# Designing a nanobody against a DUF2787 family protein

The target was a DUF2787 family protein from Vibrionaceae: MTPQLLHPPHLNIAPELSSVLTRQLHRADHITTKLAISFNHQDYFHTRLGPHPTEIQLERKPKDNLWHLCLIASFAYEDPTSSNLDVELLFDSIKKQFYQPDIGYCEIEQPKVQLLFQAWQSAFISLLNNHQFDEINLTIIKYHIDTTDHALCIKP

The starting nanobody, numbered sequentially along its chain, was: QVQLVESGGGSAQPGGSLRLSCAVSGSIFFIENLGWFRQAPGKQRELVARISKFEGKINYADSVKGRFTISRDNGWNTVYLQSNSLKPEDSAVYYCNVRALSDGSYKMQDYWGQGTQVTVSS

Here is the predicted structure of the unmutated complex.
Amino acid sequence: MTPQLLHPPHLNIAPELSSVLTRQLHRADHITTKLAISFNHQDYFHTRLGPHPTEIQLERKPKDNLWHLCLIASFAYEDPTSSNLDVELLFDSIKKQFYQPDIGYCEIEQPKVQLLFQAWQSAFISLLNNHQFDEINLTIIKYHIDTTDHALCIKP
Amino acid sequence: QVQLVESGGGSAQPGGSLRLSCAVSGSIFFIENLGWFRQAPGKQRELVARISKFEGKINYADSVKGRFTISRDNGWNTVYLQSNSLKPEDSAVYYCNVRALSDGSYKMQDYWGQGTQVTVSS
């Protein structure tokens, strides 16, 4: 079953990003219904320089190959001496909201948010193409197991 | 609403072992750090062990290295602390901690359990 990304109506996902996400979705088993893909540059945690950590969360209905974008978030240290990461940018496709610490919440469809998303996406794709993320992790958030199916998935 | 529930505390003899568990639940978008802190009477709360999701590494306080082991489940819903070779100095209230982004706020916050007492007889 080949995973497909349903593009959200409120964010224009470029083909390059859609392709990267679809490749990562192949790593999920058939019972996974929600997951996170984390993009990291390990030196950032030591130097505070380089690409910021990014997480993209996706979900699907049980037994479906069509994945929906839930959120895109980037993170940064609050100041040069802080050991704590916090949200830098967050696009919530489910609630249709954008968050940024200096601004707070606003609607994702606002023109300024749409321009910011395009700028972010262009920069993110450039980082991907230049292999600037040295670690891409997949974390499973939800599973679906059909408890009424006595011939449970016994195929590893 | 994020909730953390610790279990596994109690009394031990010097050289003994205890295994602490913490169940993490609630509307969480993202977990940055998951771990254990402790506080003895009259002392400041101190880090014991932490798993960092982004850094992909485990940090231990110097006082527990080689004796304590932190672990987690694959879903980041449970964190464990295997505490071996216990000393009277390990006596404290142990708190589960998560630094996370919750559904009700887009700001990373620290969440704490209520704590579980560990007592090692002197």

Every structure and outcome here was predicted by computer, and none was measured in a lab.

## 1. E32->L and D103->G

Binder E32 in CDR1 lay against target L85 and hydrogen-bonded to its backbone, while D103 in CDR3 formed a salt bridge with target K95. The changes seemed to leave predicted affinity about where it was, so the starting design stayed.

L32 still touched L85, and G103 reached K95 through a backbone hydrogen bond. Binder F54 gained packing while K107 lost its salt bridges, possibly an even trade.

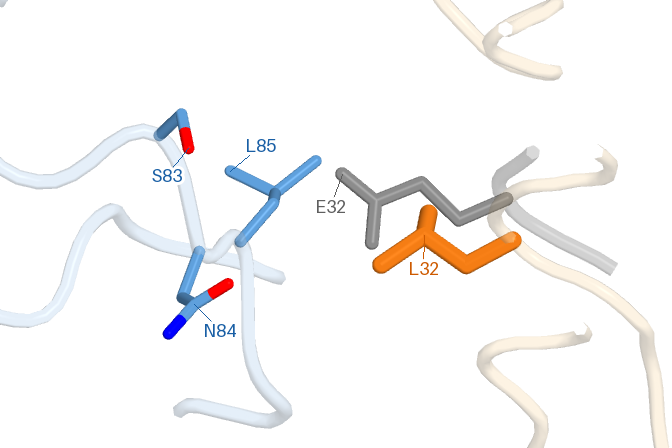
E32->L near target S83, N84 and L85, with the old side chain gray, the new one orange and target residues blue. Throughout, dashed lines are the polar contacts of just the one model drawn; some don't hold up in repeat predictions, and the text doesn't count them.

## 2. E32->T and K53->R

Binder E32 contacted target L85, and K53 in CDR2 paired with target E55. In the model, this variant behaved much like the starting design and was set aside.

T32 only grazed target F75. R53 preserved the salt bridge, suggesting that either positive side chain could serve there.

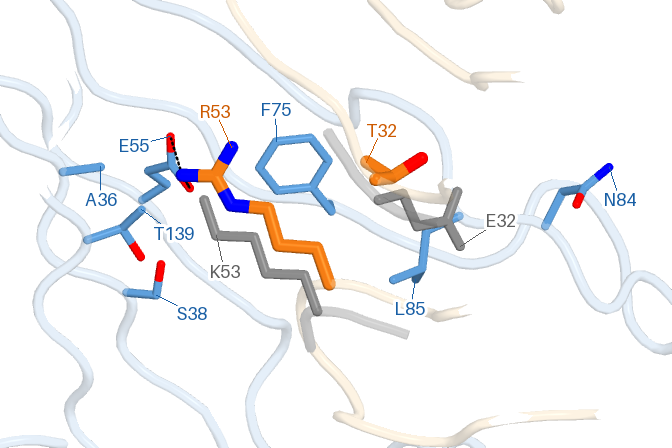
K53->R and E32->T near target E55, F75 and L85.

## 3. K57->R and G104->M

Binder K57 in CDR2 and G104 in CDR3 only brushed target H46 and Y105, respectively. With both changes in, expected affinity was essentially unchanged, and neither was kept.

R57 remained marginal and M104 found no steady partner, so these positions probably contributed little.

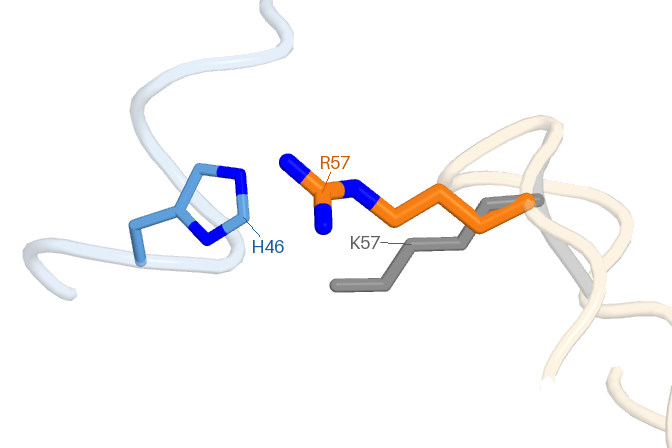
K57->R beside target H46.

## 4. F29->L and K107->R

Binder F29 in CDR1 rested on target L71 and made a backbone hydrogen bond to Q57. K107 in CDR3 formed salt bridges with target E78 and D86. The pair appeared to raise predicted affinity, giving a new best design so far.

L29 kept the backbone bond but lost the L71 packing, and R107 kept both bridges. These contacts did not explain the gain, and neither change could be credited alone.

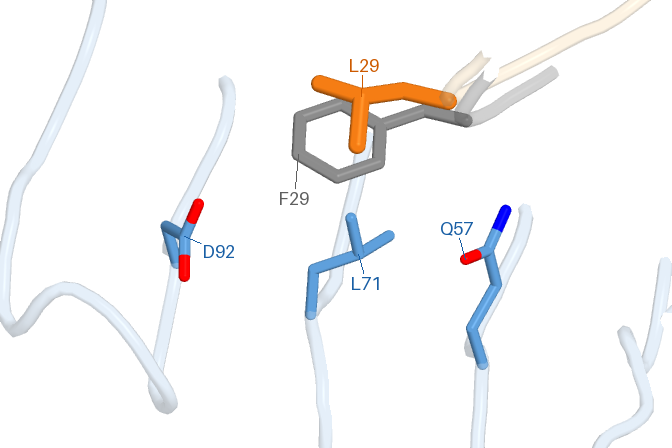
F29->L near target Q57, L71 and D92.

## 5. F30->N and M108->K

Binder F30 in CDR1 sat among target E55, L71, A73, F75 and L90. M108 in CDR3 lay against target F75 and D86, with a backbone bond to D86. The variant was modelled as a severely compromised binder and was dropped.

No reliable bound arrangement emerged, so new contacts could not be read. Putting polar or charged groups against largely hydrophobic surfaces was a plausible cause.

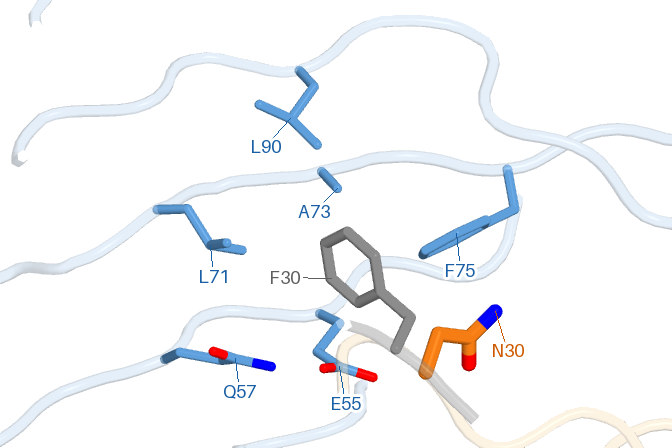
F30->N with target E55, L71, A73, F75 and L90.

## 6. E32->T

In the best design so far, binder E32 leaned on target L85. Once threonine replaced it, predicted affinity was higher, and the change was carried forward.

T32 packed against target F75, and binder R99 gained a salt bridge to target E78. A small, uncharged side chain may have suited this hydrophobic spot. Design 2 had shown no such gain, perhaps because of K53->R or its different background.

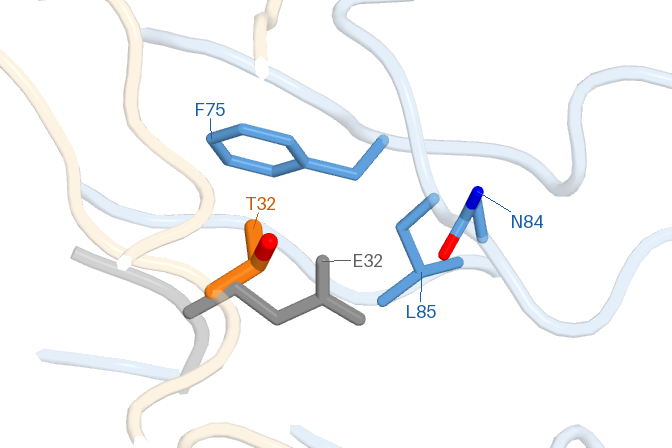
E32->T near target F75, N84 and L85.

## 7. L29->F and F30->H

Binder L29 made a backbone bond to target Q57, and F30 covered the patch around target A73. These changes seemed to leave predicted affinity far lower and were discarded.

F29 scarcely reached Q57. H30 hydrogen-bonded to target E55 and still touched F75, but lost L71, A73 and L90. That missing hydrophobic packing was the likely cost.

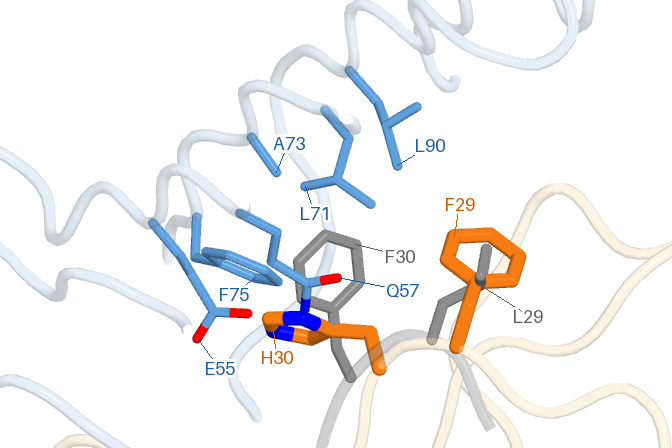
F30->H and L29->F near target E55, Q57, L71 and F75.

## 8. K53->Y and E55->Q

Binder K53 formed a salt bridge with target E55. The binder's own E55, in CDR2, touched target F45 and made a backbone bond to Q42. The variant came out as a much weaker predicted binder and was not kept.

Y53 hydrogen-bonded to target E55 and touched T139, while Q55 retained only the F45 contact. Binder R99 and R107 each lost a salt bridge too, so reduced charge pairing may have been responsible.

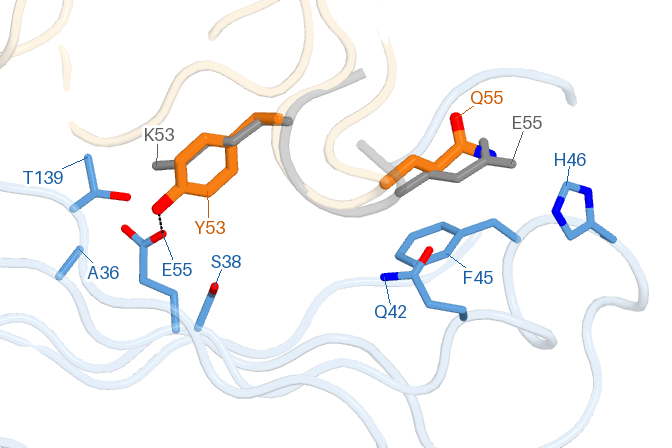
Binder E55->Q and K53->Y near target Q42, F45, E55 and T139.

## 9. N33->R

Binder N33 in CDR1 had no consistent target contact. With arginine there, computed affinity fell sharply, so N33 stayed.

R33 hydrogen-bonded to target N84 and the S83 backbone, while binder E55 lost its bond to target Q42 and gained one to Y77. The contacts did not clearly explain so large a drop, though a bulky, charged group may have been hard to accommodate.

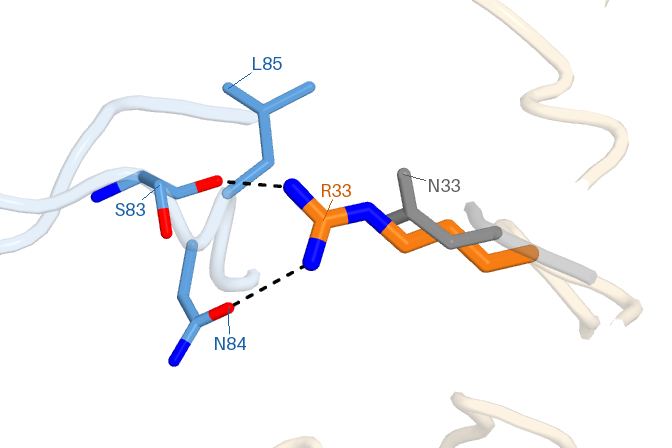
N33->R near target S83, N84 and L85.

## 10. F30->H

Binder F30, nestled against target E55, L71, A73, F75 and L90, was now changed alone. Histidine appeared to lower predicted affinity greatly and was rejected.

H30 again bonded to target E55 while giving up L71, A73 and L90, and binder F54 lost target S38 and N40. The new hydrogen bond apparently could not replace the phenyl ring's packing.

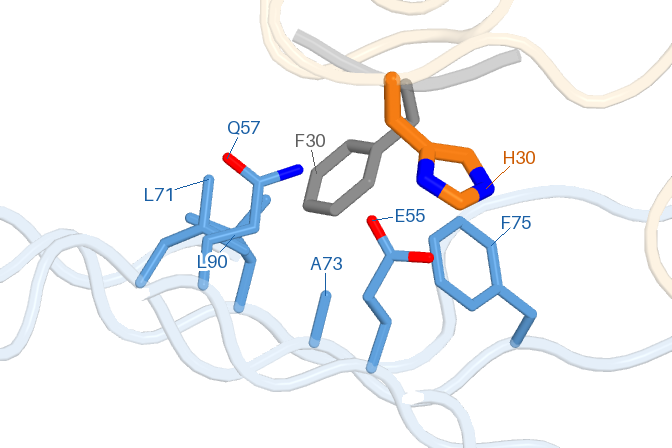
F30->H with target E55, L71, A73, F75 and L90.

## 11. F54->Y and L101->T

Binder F54 in CDR2 contacted target S38, N40, F45, P53, E55 and F75, while L101 in CDR3 skimmed target V87 and L90. The variant behaved as an improved binder in the prediction and became the best design so far.

Y54 kept most of that packing, moved its backbone bond from target N40 to Q42, and hydrogen-bonded to target E55. T101 only grazed V87. Adding a hydroxyl while keeping the ring plausibly helped, although neither change was tested alone.

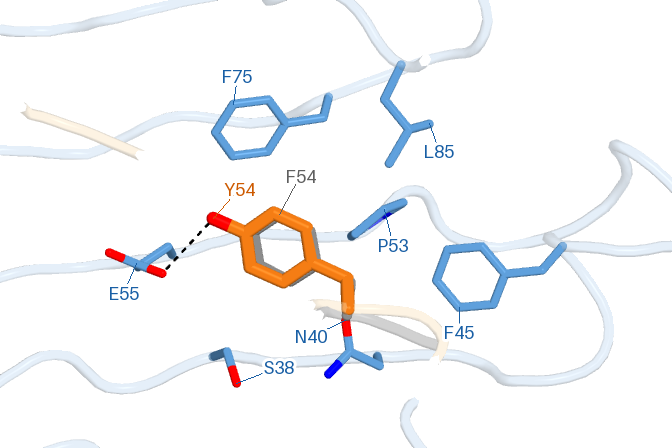
F54->Y among target S38, F45, P53, E55 and F75.

## 12. N33->R and T101->L

Binder N33 lacked a steady partner, and T101 lightly touched target V87. Once both were changed, expected affinity was far lower, and the design was dropped.

R33 bonded to target N84 and L101 packed against V87, but binder Y54 lost target Q42 and P53. Given design 9, arginine was the likelier cause.

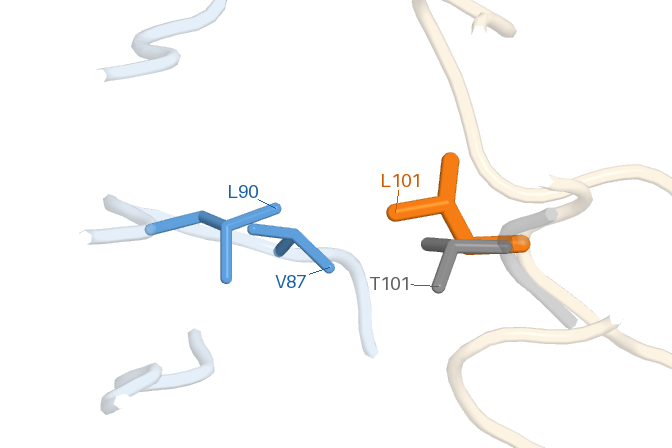
T101->L near target V87 and L90.

## 13. N33->R and Y54->F

Binder N33 again had no stable contact, while Y54 combined broad packing with hydrogen bonds to target Q42 and E55. The pair seemed to leave modelled affinity much lower and was discarded.

R33 bonded to target S83 and N84. F54 touched target F45, P53, F75 and L85 but made neither hydrogen bond. Since N33->R had been damaging alone, the hydroxyl's value remained uncertain.

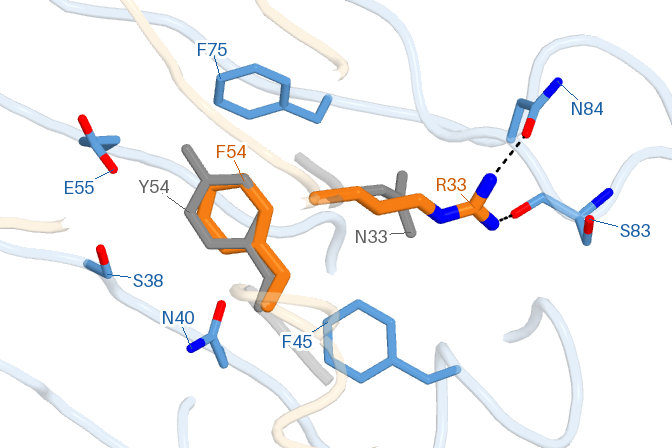
Y54->F and N33->R near target F45, E55, F75, S83 and N84.

## 14. R107->Y and M108->E

Binder R107 by now only brushed target Y99, while M108 rested on target F75 and D86. This variant was predicted to be a badly compromised binder and was set aside.

Y107 hardly reached D86, and E108 left F75 for target N84 and L85. The nanobody shifted, costing CDR1 several contacts. A negative charge near target D86 may have contributed.

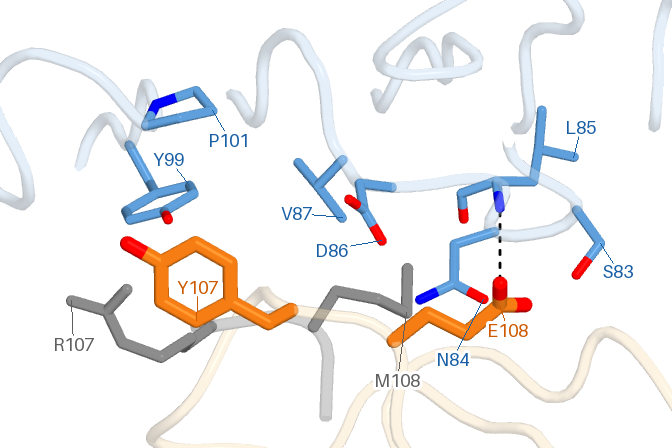
M108->E and R107->Y near target N84, L85, D86 and Y99.

## 15. Y54->I and E55->W

Binder Y54 and E55 both touched target F45 and made backbone bonds to Q42, with Y54 also bonding to target E55. With both replaced, predicted affinity was far lower, and neither change was kept.

I54 contacted target N40, F45, P53, F75 and L85, and W55 lay against F45 and H46. Both Q42 bonds disappeared, as did the links from binder positions 53 and 54 to target E55. Hydrophobic contact apparently could not compensate.

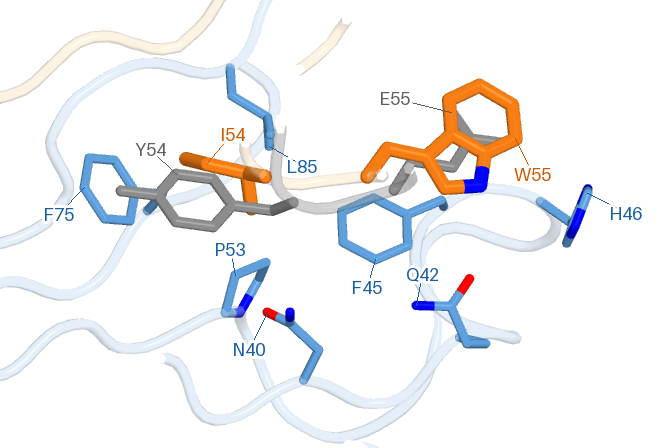
Y54->I and E55->W near target N40, Q42, F45 and H46.

## What the predictions favored

The best overall was design 11, carrying F29->L, E32->T, F54->Y, L101->T and K107->R, with predicted binding far better than at the start.

Its sequence was: QVQLVESGGGSAQPGGSLRLSCAVSGSILFITNLGWFRQAPGKQRELVARISKYEGKINYADSVKGRFTISRDNGWNTVYLQSNSLKPEDSAVYYCNVRATSDGSYRMQDYWGQGTQVTVSS

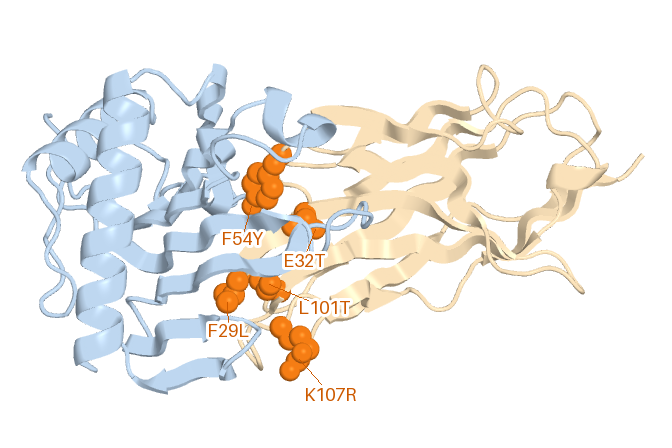
The final complex, with the target pale blue, the binder pale orange and side chains that differ from the start as orange spheres.

The predictions favored hydrophobic packing around target F75, supplied by phenylalanine at binder position 30, a small threonine at 32, tyrosine at 54 and methionine at 108. Only positions 30 and 32 among these were tested alone. Binder Y106, never varied, covered target L90, D92, Q97, Y99 and Y105.

Around that packing, they favored complementary polar groups: a positive residue at binder position 53 and a hydrogen bond donor at 54 facing target E55, backbone bonds from 54 and 55 to target Q42, and binder R99 paired with target E78.

They disfavored polar replacements for binder F30 and arginine at 33, even when these added hydrogen bonds. On the weaker evidence of paired changes, they also argued against a charge at 108, losing the charge at 53, and trading the polar contacts of 54 and 55 for hydrophobic ones.